The target is UPF0434 protein F2645_08485, from an Actinomycetes bacterium: MNIDPALLTILACPEDKGPLWFVESENLLFNPRLQRLYPVIDGIPVMLIQESSAVTDTEAQRLQGIITSQGLNPTF

The starting binder is a nanobody, numbered sequentially along its chain: QVKLEESGGGLVQAGGSLRLSCAASGRTDSIDITGWFRQTPGKERELVAAIYLEDGFTHYADSVKGRFTISRDNAKSTVYLQMNSLKPEDTAVYYCAAVILSEGRIYWGPGTQVTVSS

Here is the predicted structure of the unmutated complex.
């Protein structure tokens, strides 16, 4: 089940209120500024700080590479 | 269930102002974000403005920033879009949208036409 595209245009990171990148192949929303991930479960973005995960610099670089290569746009 | 009803659309001259209202009923306590989208024929709906109801955080499309203001009433059951300095390119059907994050869903109103003439 995919996220409604209109929902993606309105979502902000619950921590810094900045834009997020939806990495569909990984089912996650990525905040590159804070290096945090928010899971997407059955098409539902889990926009809760306590359900988010930090990533290593290496993982952040990997995710940024996917964003760049696929031309992914932020939520806003 | 969430029901949304827009009002305030109409015909206005370029440079004029218009105020849209969106009244929500039903599960209004569950709504996390309310916003306005607009759509012209042949194009996707685009976000115009959004407000997070709990903390009042707002954001706007670049094309309307400085001209449009989203706000809410004290009860958070009605959301407004004040549209100033209107341009012909603002002509569209404007839709109120409500997001319940725990459902991952957007609820839509029926839309209201805004037409800006030169």
């Amino acid at each position: 089940m995919n996220i409604d595209p209109a929902l993606l245009t309105i979502l902000a990171c619950p921590e810094d209120k900045g834009p997020l990148w939806f990495v569909e192949s990984e089912n996650l929303l990525f905040n590159p500024r804070l290096q945090r991930l928010y899971p997407v479960i059955d098409g539902i973005p889990v926009m809760l700080i306590q359900e988010s995960s930090a990533v290593t610099d290496t993982e952040a670089q990997r995710l940024q590479g996917i964003i760049t290569s696929q031309g992914l746009n932020p939520t806003f | 269930q969430v029901k949304l009803e827009e009002s305030g659309g109409g015909l206005v001259q370029a440079g004029g102002s218009l105020r849209l209202s969106c009244a929500a009923s039903g599960r209004t306590d569950s709504i996390d974000i309310t916003g306005w989208f607009r759509q012209t024929p042949g194009k996707e709906r685009e976000l115009v403005a959004a407000i997070y109801l709990e903390d009042g955080f707002t954001h706007y499309a670049d094309s309307v920033k400085g001209r449009f203001t989203i706000s809410r009433d004290n009860a958070k059951s009605t959301v407004y879009l004040q549209m100033n300095s209107l341009k012909p390119e603002d002509t569209a059907v404007y839709y109120c949208a409500a997001v319940i994050l725990s459902e991952g869903r957007i609820y839509w109103g029926p839309g209201t036409q805004v037409t800006v003439s030169s």

The site centres on a helical stretch of the target bearing A6, L7, T9 and I10, with A12, K17, M47 and F76 nearby. Structures and outcomes alike come from computer prediction, with no laboratory measurement. Each step makes one or more replacements in the parent, the best binder so far, and is compared with it.

In CDR1, I33 rests against target I10. What does I33M do? It is predicted to be damaging. Methionine still reaches I10, so the contacts do not explain the loss, though a longer, more flexible chain may fit less snugly.

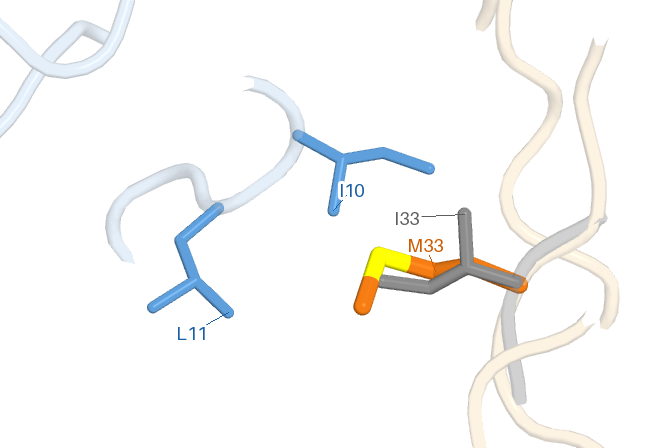
I33M beside target I10 and L11, with the old side chain gray, the new one orange and target residues blue. In every panel, a dashed line is a polar contact in that particular model; the text follows the consensus of the predictions, so the two can differ.

In CDR2, Y52 hydrogen-bonds to the backbone of target I10 and A12 and lies against A12, while S102 in CDR3 grazes target I44. How does Y52R/S102T fare? The pair is predicted to be severely damaging. Arginine lies against target P14 and K17 without those hydrogen bonds, and threonine still grazes I44. The lost bonds are a likely cause, but the replacements are not separated.

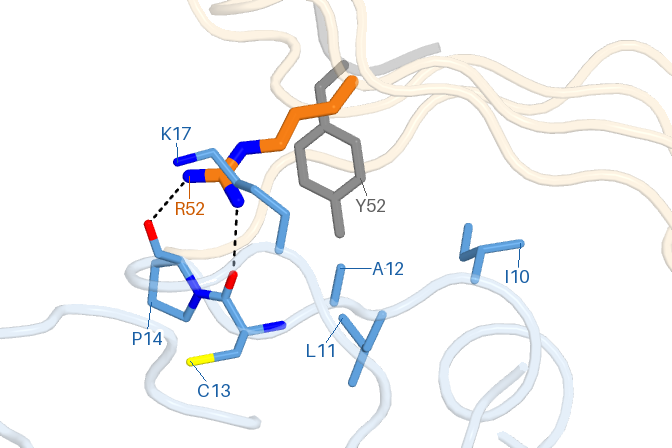
Y52R near target I10, A12, P14 and K17.

T58 in CDR2 has no steady contact with the target. What follows from T58S? It is predicted to be tolerated, and the parent stays. Serine makes no steady contact either. Binder F37 gains contact with target I10 while binder L47 and V99 lose it, with little net effect.

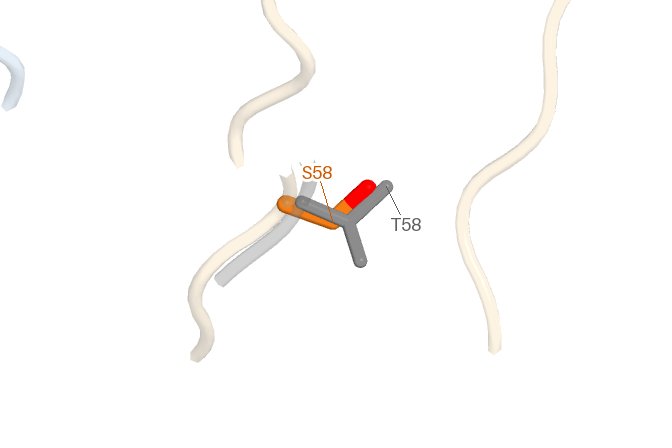
T58S, with no target residue close enough to draw.

L101 in CDR3 sits against target M47. What about L101F? The prediction is that it is very damaging. The ring touches target L11 as well as M47, so added contact is no guarantee of benefit. Its bulk may be hard to accommodate.

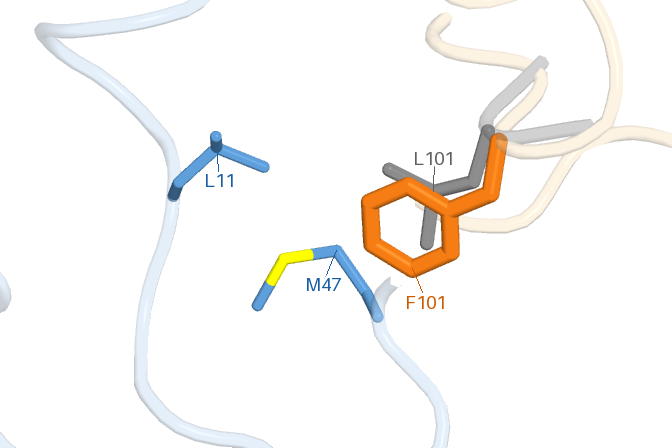
L101F beside target L11 and M47.

I33 touches target I10, and G104 in CDR3 brushes target L7, I44 and P45. What is the effect of I33V/G104S? It is predicted to be advantageous, and both replacements enter the parent. Valine keeps the I10 contact, although binder A50 loses its own. Serine hydrogen-bonds to the backbone of target G43 and nestles against I44. This may anchor CDR3, but neither replacement can be credited alone.

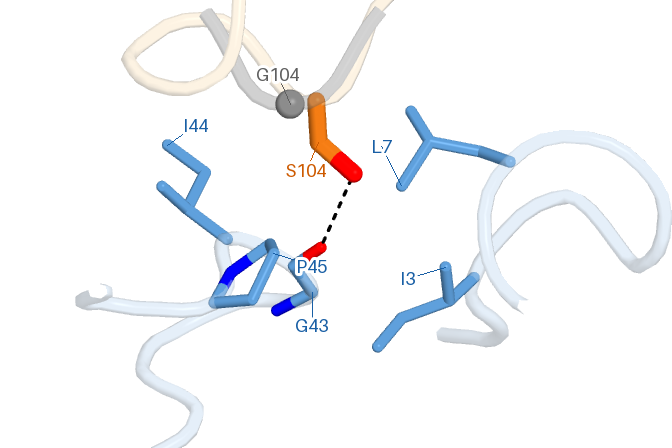
G104S near target L7, G43, I44 and P45.

R105 in CDR3 only skims target L7. How does R105M compare? It is predicted to be tolerated, without displacing the parent. Methionine skims L7 too, suggesting that the positive charge contributes little here.

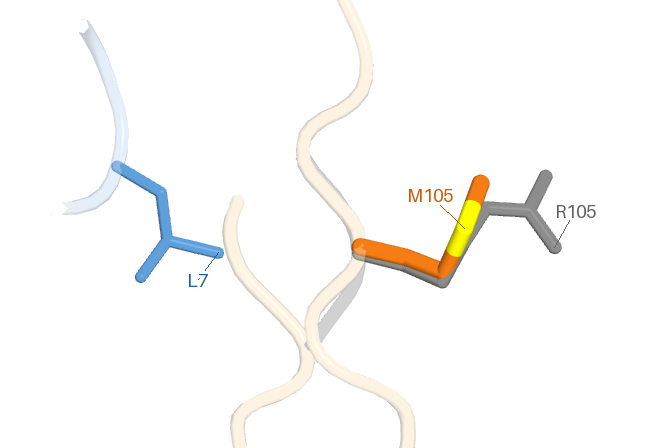
R105M near target L7.

T58 still has no steady partner on the target. What does T58A do? This replacement is predicted to be advantageous and is carried forward. Alanine makes no steady contact itself, but binder A50 and H59 now meet target I10, and binder F57 meets target A12. Since serine brought no gain in an earlier parent, a small side chain without a hydroxyl may help its neighbours settle.

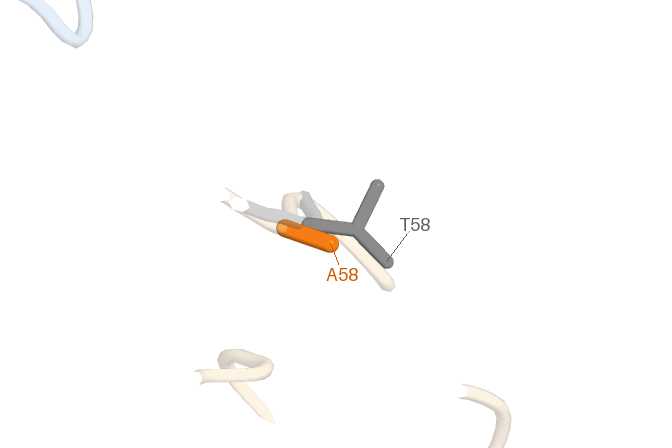
T58A, with no target residue within drawing range.

In this parent, L101 lightly touches target L11, I44 and P45. What comes of L101V? A damaging effect is predicted. Valine rests against target M47, while binder V99 loses contact with target I10. The loop may have shifted at the expense of that central contact.

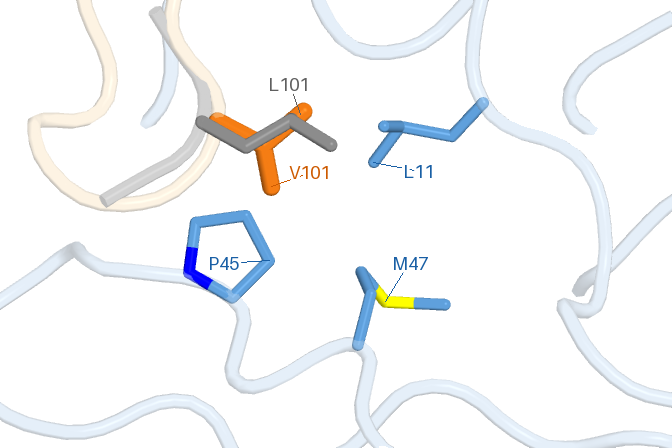
L101V near target L11, P45 and M47.

H59 in CDR2 hydrogen-bonds to the backbone of target I10 and contacts I10 and F76. How does H59I fare? It is predicted to be advantageous, and joins the parent. Isoleucine gives up the hydrogen bond but touches both residues, and binder L47 takes over from F37 against I10. A nonpolar fit between these hydrophobic target side chains seems worth more than the bond.

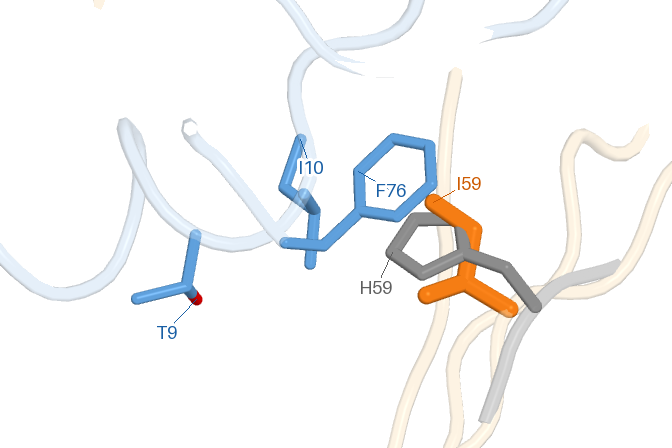
H59I beside target T9, I10 and F76.

A50 in CDR2 lies against target I10, and R105 skims target L7. What happens with A50I/R105D? Together they are predicted to be highly damaging. Isoleucine touches I10, but binder V33 and L47 lose it, and L47 also loses target T9. Aspartate has no steady contact, while binder I106 reaches target L7. Crowding around I10 is plausible, though the new negative charge could also matter.

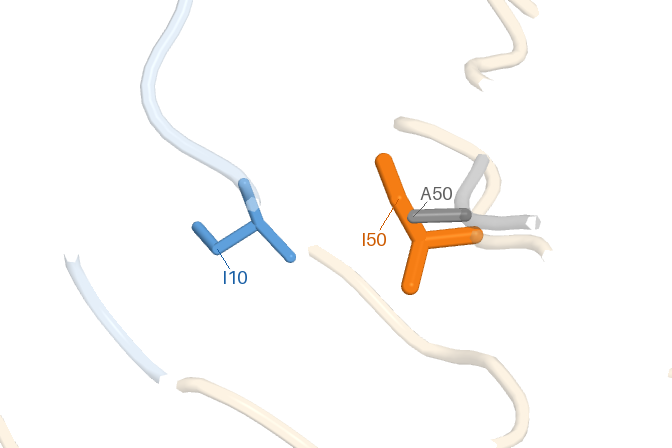
A50I beside target I10.

I59 contacts target I10 and F76. What about its isomer, in I59L? The swap is predicted to be tolerated, so isoleucine stays. Leucine keeps F76 but loses I10, and binder F57 loses target A12. A nonpolar chain of the same size apparently serves about as well.

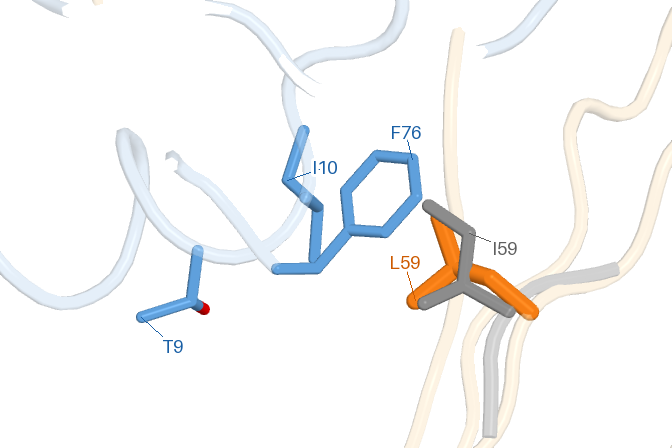
I59L near target T9, I10 and F76.

A50 sits against target I10. What does A50R do? It is predicted to be severely damaging. Arginine hydrogen-bonds to the backbone of target T9 and I10 and touches I10 and F76, but binder I59 loses I10 and binder F57 loses target A12. The new bonds probably cannot repay the cost of wedging a long, charged chain into a tight, nonpolar space.

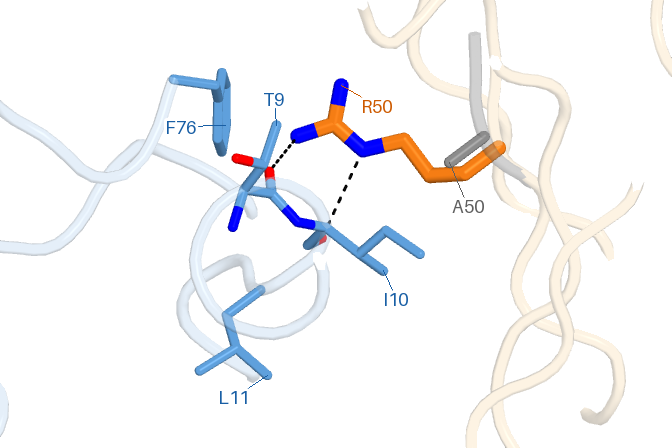
A50R among target T9, I10, L11 and F76.

F57 in CDR2 touches target A12, K17 and F76, and I59 touches target I10 and F76. How does F57Y/I59H compare? The predicted result is very damaging. Tyrosine hydrogen-bonds to the K17 backbone and keeps only K17 as a partner. Histidine regains its bond to the I10 backbone and still touches I10 and F76. Greater polarity may suit this patch poorly, but tyrosine's share of the loss is unknown.

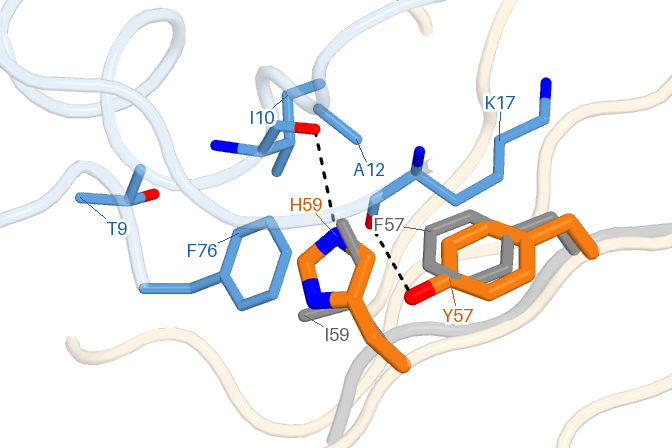
F57Y and I59H near target T9, I10, A12, K17 and F76.

Y52 bonds to the backbone of target I10 and A12 and rests on A12. What follows from Y52E? It is predicted to be damaging. Glutamate forms a salt bridge with target K17 but loses tyrosine's contacts, while binder L47 loses I10 and binder F57 loses A12. Charge pairing seems a poor substitute for a ring that holds a hydroxyl against the backbone.

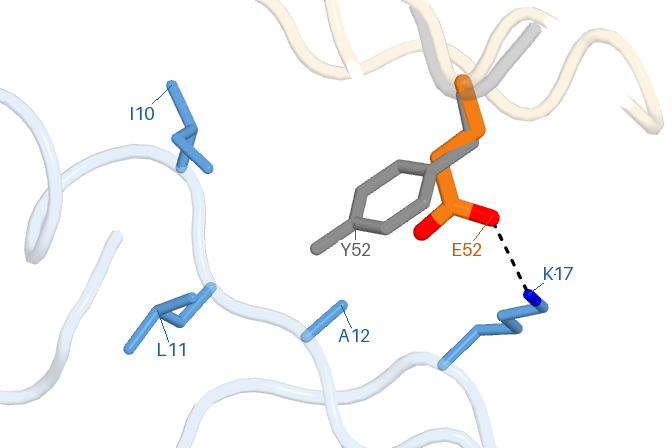
Y52E near target I10, L11, A12 and K17.

L101 now brushes target L7, I10, L11, I44 and P45. What is the effect of L101E? This step is predicted to be highly damaging. Glutamate presses against target L11 and M47, while binder L47 loses target T9 and binder F57 loses target A12. A carboxylate among nonpolar side chains probably sheds water without finding a compensating partner.

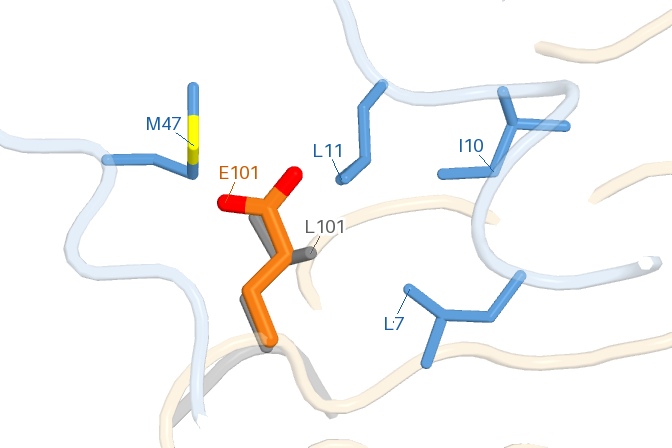
L101E near target L7, I10, L11 and M47.

L101 still lies loosely against that nonpolar patch. How does L101T fare? It is predicted to be tolerated, and leucine is retained. Threonine just grazes target L11, I44, P45 and M47. Light contact by an uncharged residue may be enough, though size cannot explain why the similarly shaped valine did poorly in an earlier parent.

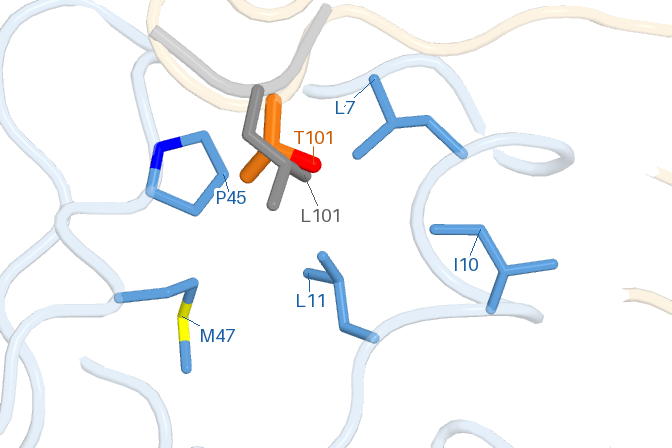
L101T near target L7, I10, L11, P45 and M47.

F57 contacts target A12, K17 and F76, and S102 grazes target I44. What comes of F57I/S102F? Severely damaging is the prediction. Isoleucine keeps only K17, the new phenylalanine merely grazes I44, and binder L47 loses target I10. The ring at 57 may be needed to span its partners, although S102F could share the blame.

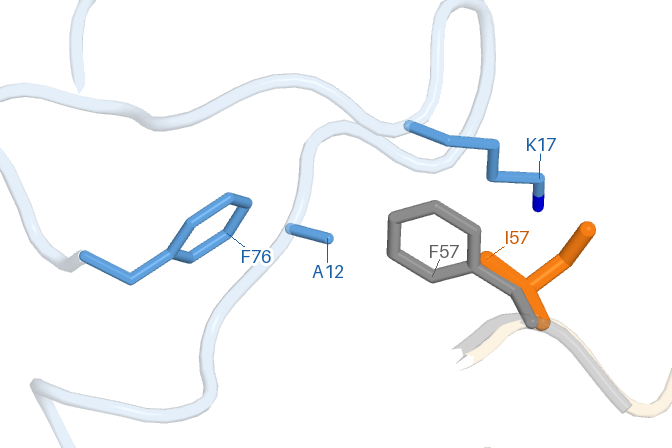
F57I near target A12, K17 and F76.

Y52 bonds to the backbone of target I10 and A12, and F57 lies against target A12, K17 and F76. What does Y52V/F57Y do? The combination is predicted to be very damaging. No reliable bound arrangement emerges, so new contacts cannot be described. Valine cannot make tyrosine's side-chain hydrogen bonds, which may contribute, but the effects cannot be separated.

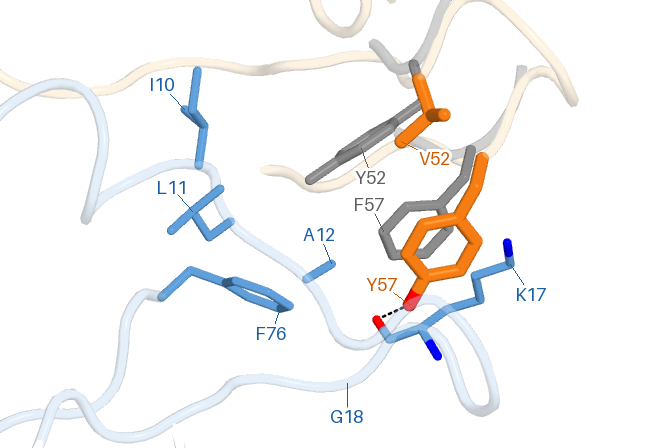
Y52V and F57Y, drawn with target I10, A12, K17 and F76 among the nearby residues.

I59 touches target I10 and F76. How does I59A compare? It is predicted to be severely damaging. Alanine keeps F76 and loses I10. Leucine lost I10 too and was tolerated, so the likelier problem is that a methyl group fills too little space.

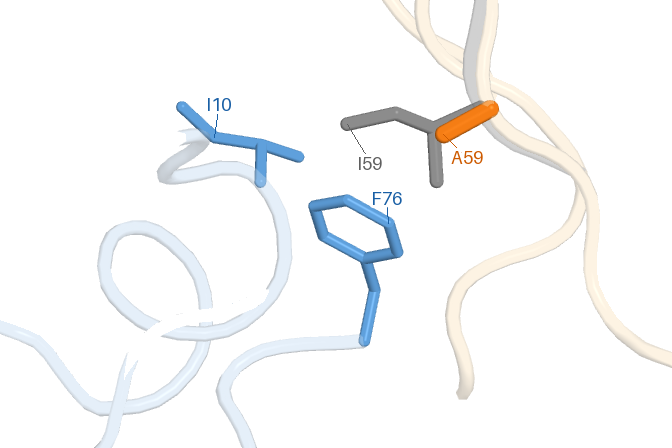
I59A near target I10 and F76.

The best design overall carries I33V/T58A/H59I/G104S and is predicted to be strongly advantageous relative to the start, with a confidently modelled interface: QVKLEESGGGLVQAGGSLRLSCAASGRTDSIDVTGWFRQTPGKERELVAAIYLEDGFAIYADSVKGRFTISRDNAKSTVYLQMNSLKPEDTAVYYCAAVILSESRIYWGPGTQVTVSS

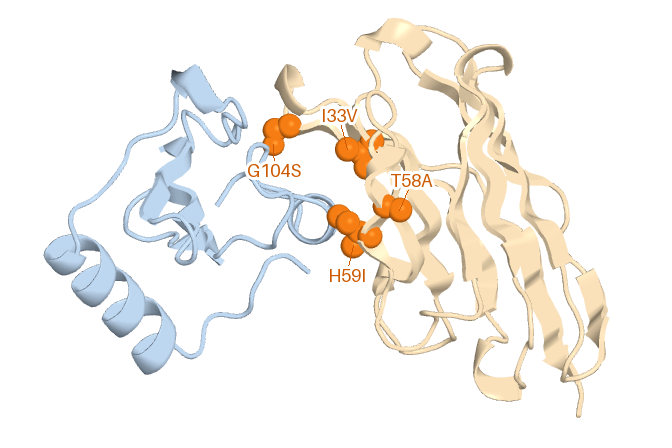
The final complex, with the target pale blue, the binder pale orange and side chains that differ from the start as orange spheres.

The predictions favor a close nonpolar surround for target I10, supplied by binder V33, L47, A50, I59 and V99, with binder F37, I106 and W108 covering target A6. Position 50 does best with its small alanine, and 59 with a sizeable aliphatic chain, isoleucine or leucine, beside target F76. Alanine at 58 appears to help indirectly. Binder Y52 is favored for its bonds to the backbone of target I10 and A12, alongside F57 spanning target A12, K17 and F76 and D55 pairing with K17. Binder S104 adds a bond to target G43, though its benefit was seen only together with V33.

The predictions disfavor methionine at binder position 33, bulk at 50, alanine at 59 and the loss of tyrosine at 52. Changes to F57 also fared poorly, always in pairs. At 101, leucine or threonine serves, whereas valine, phenylalanine and glutamate are best avoided. A new hydrogen bond or salt bridge tends not to pay in these models when it costs the nonpolar fit around target I10 and A12.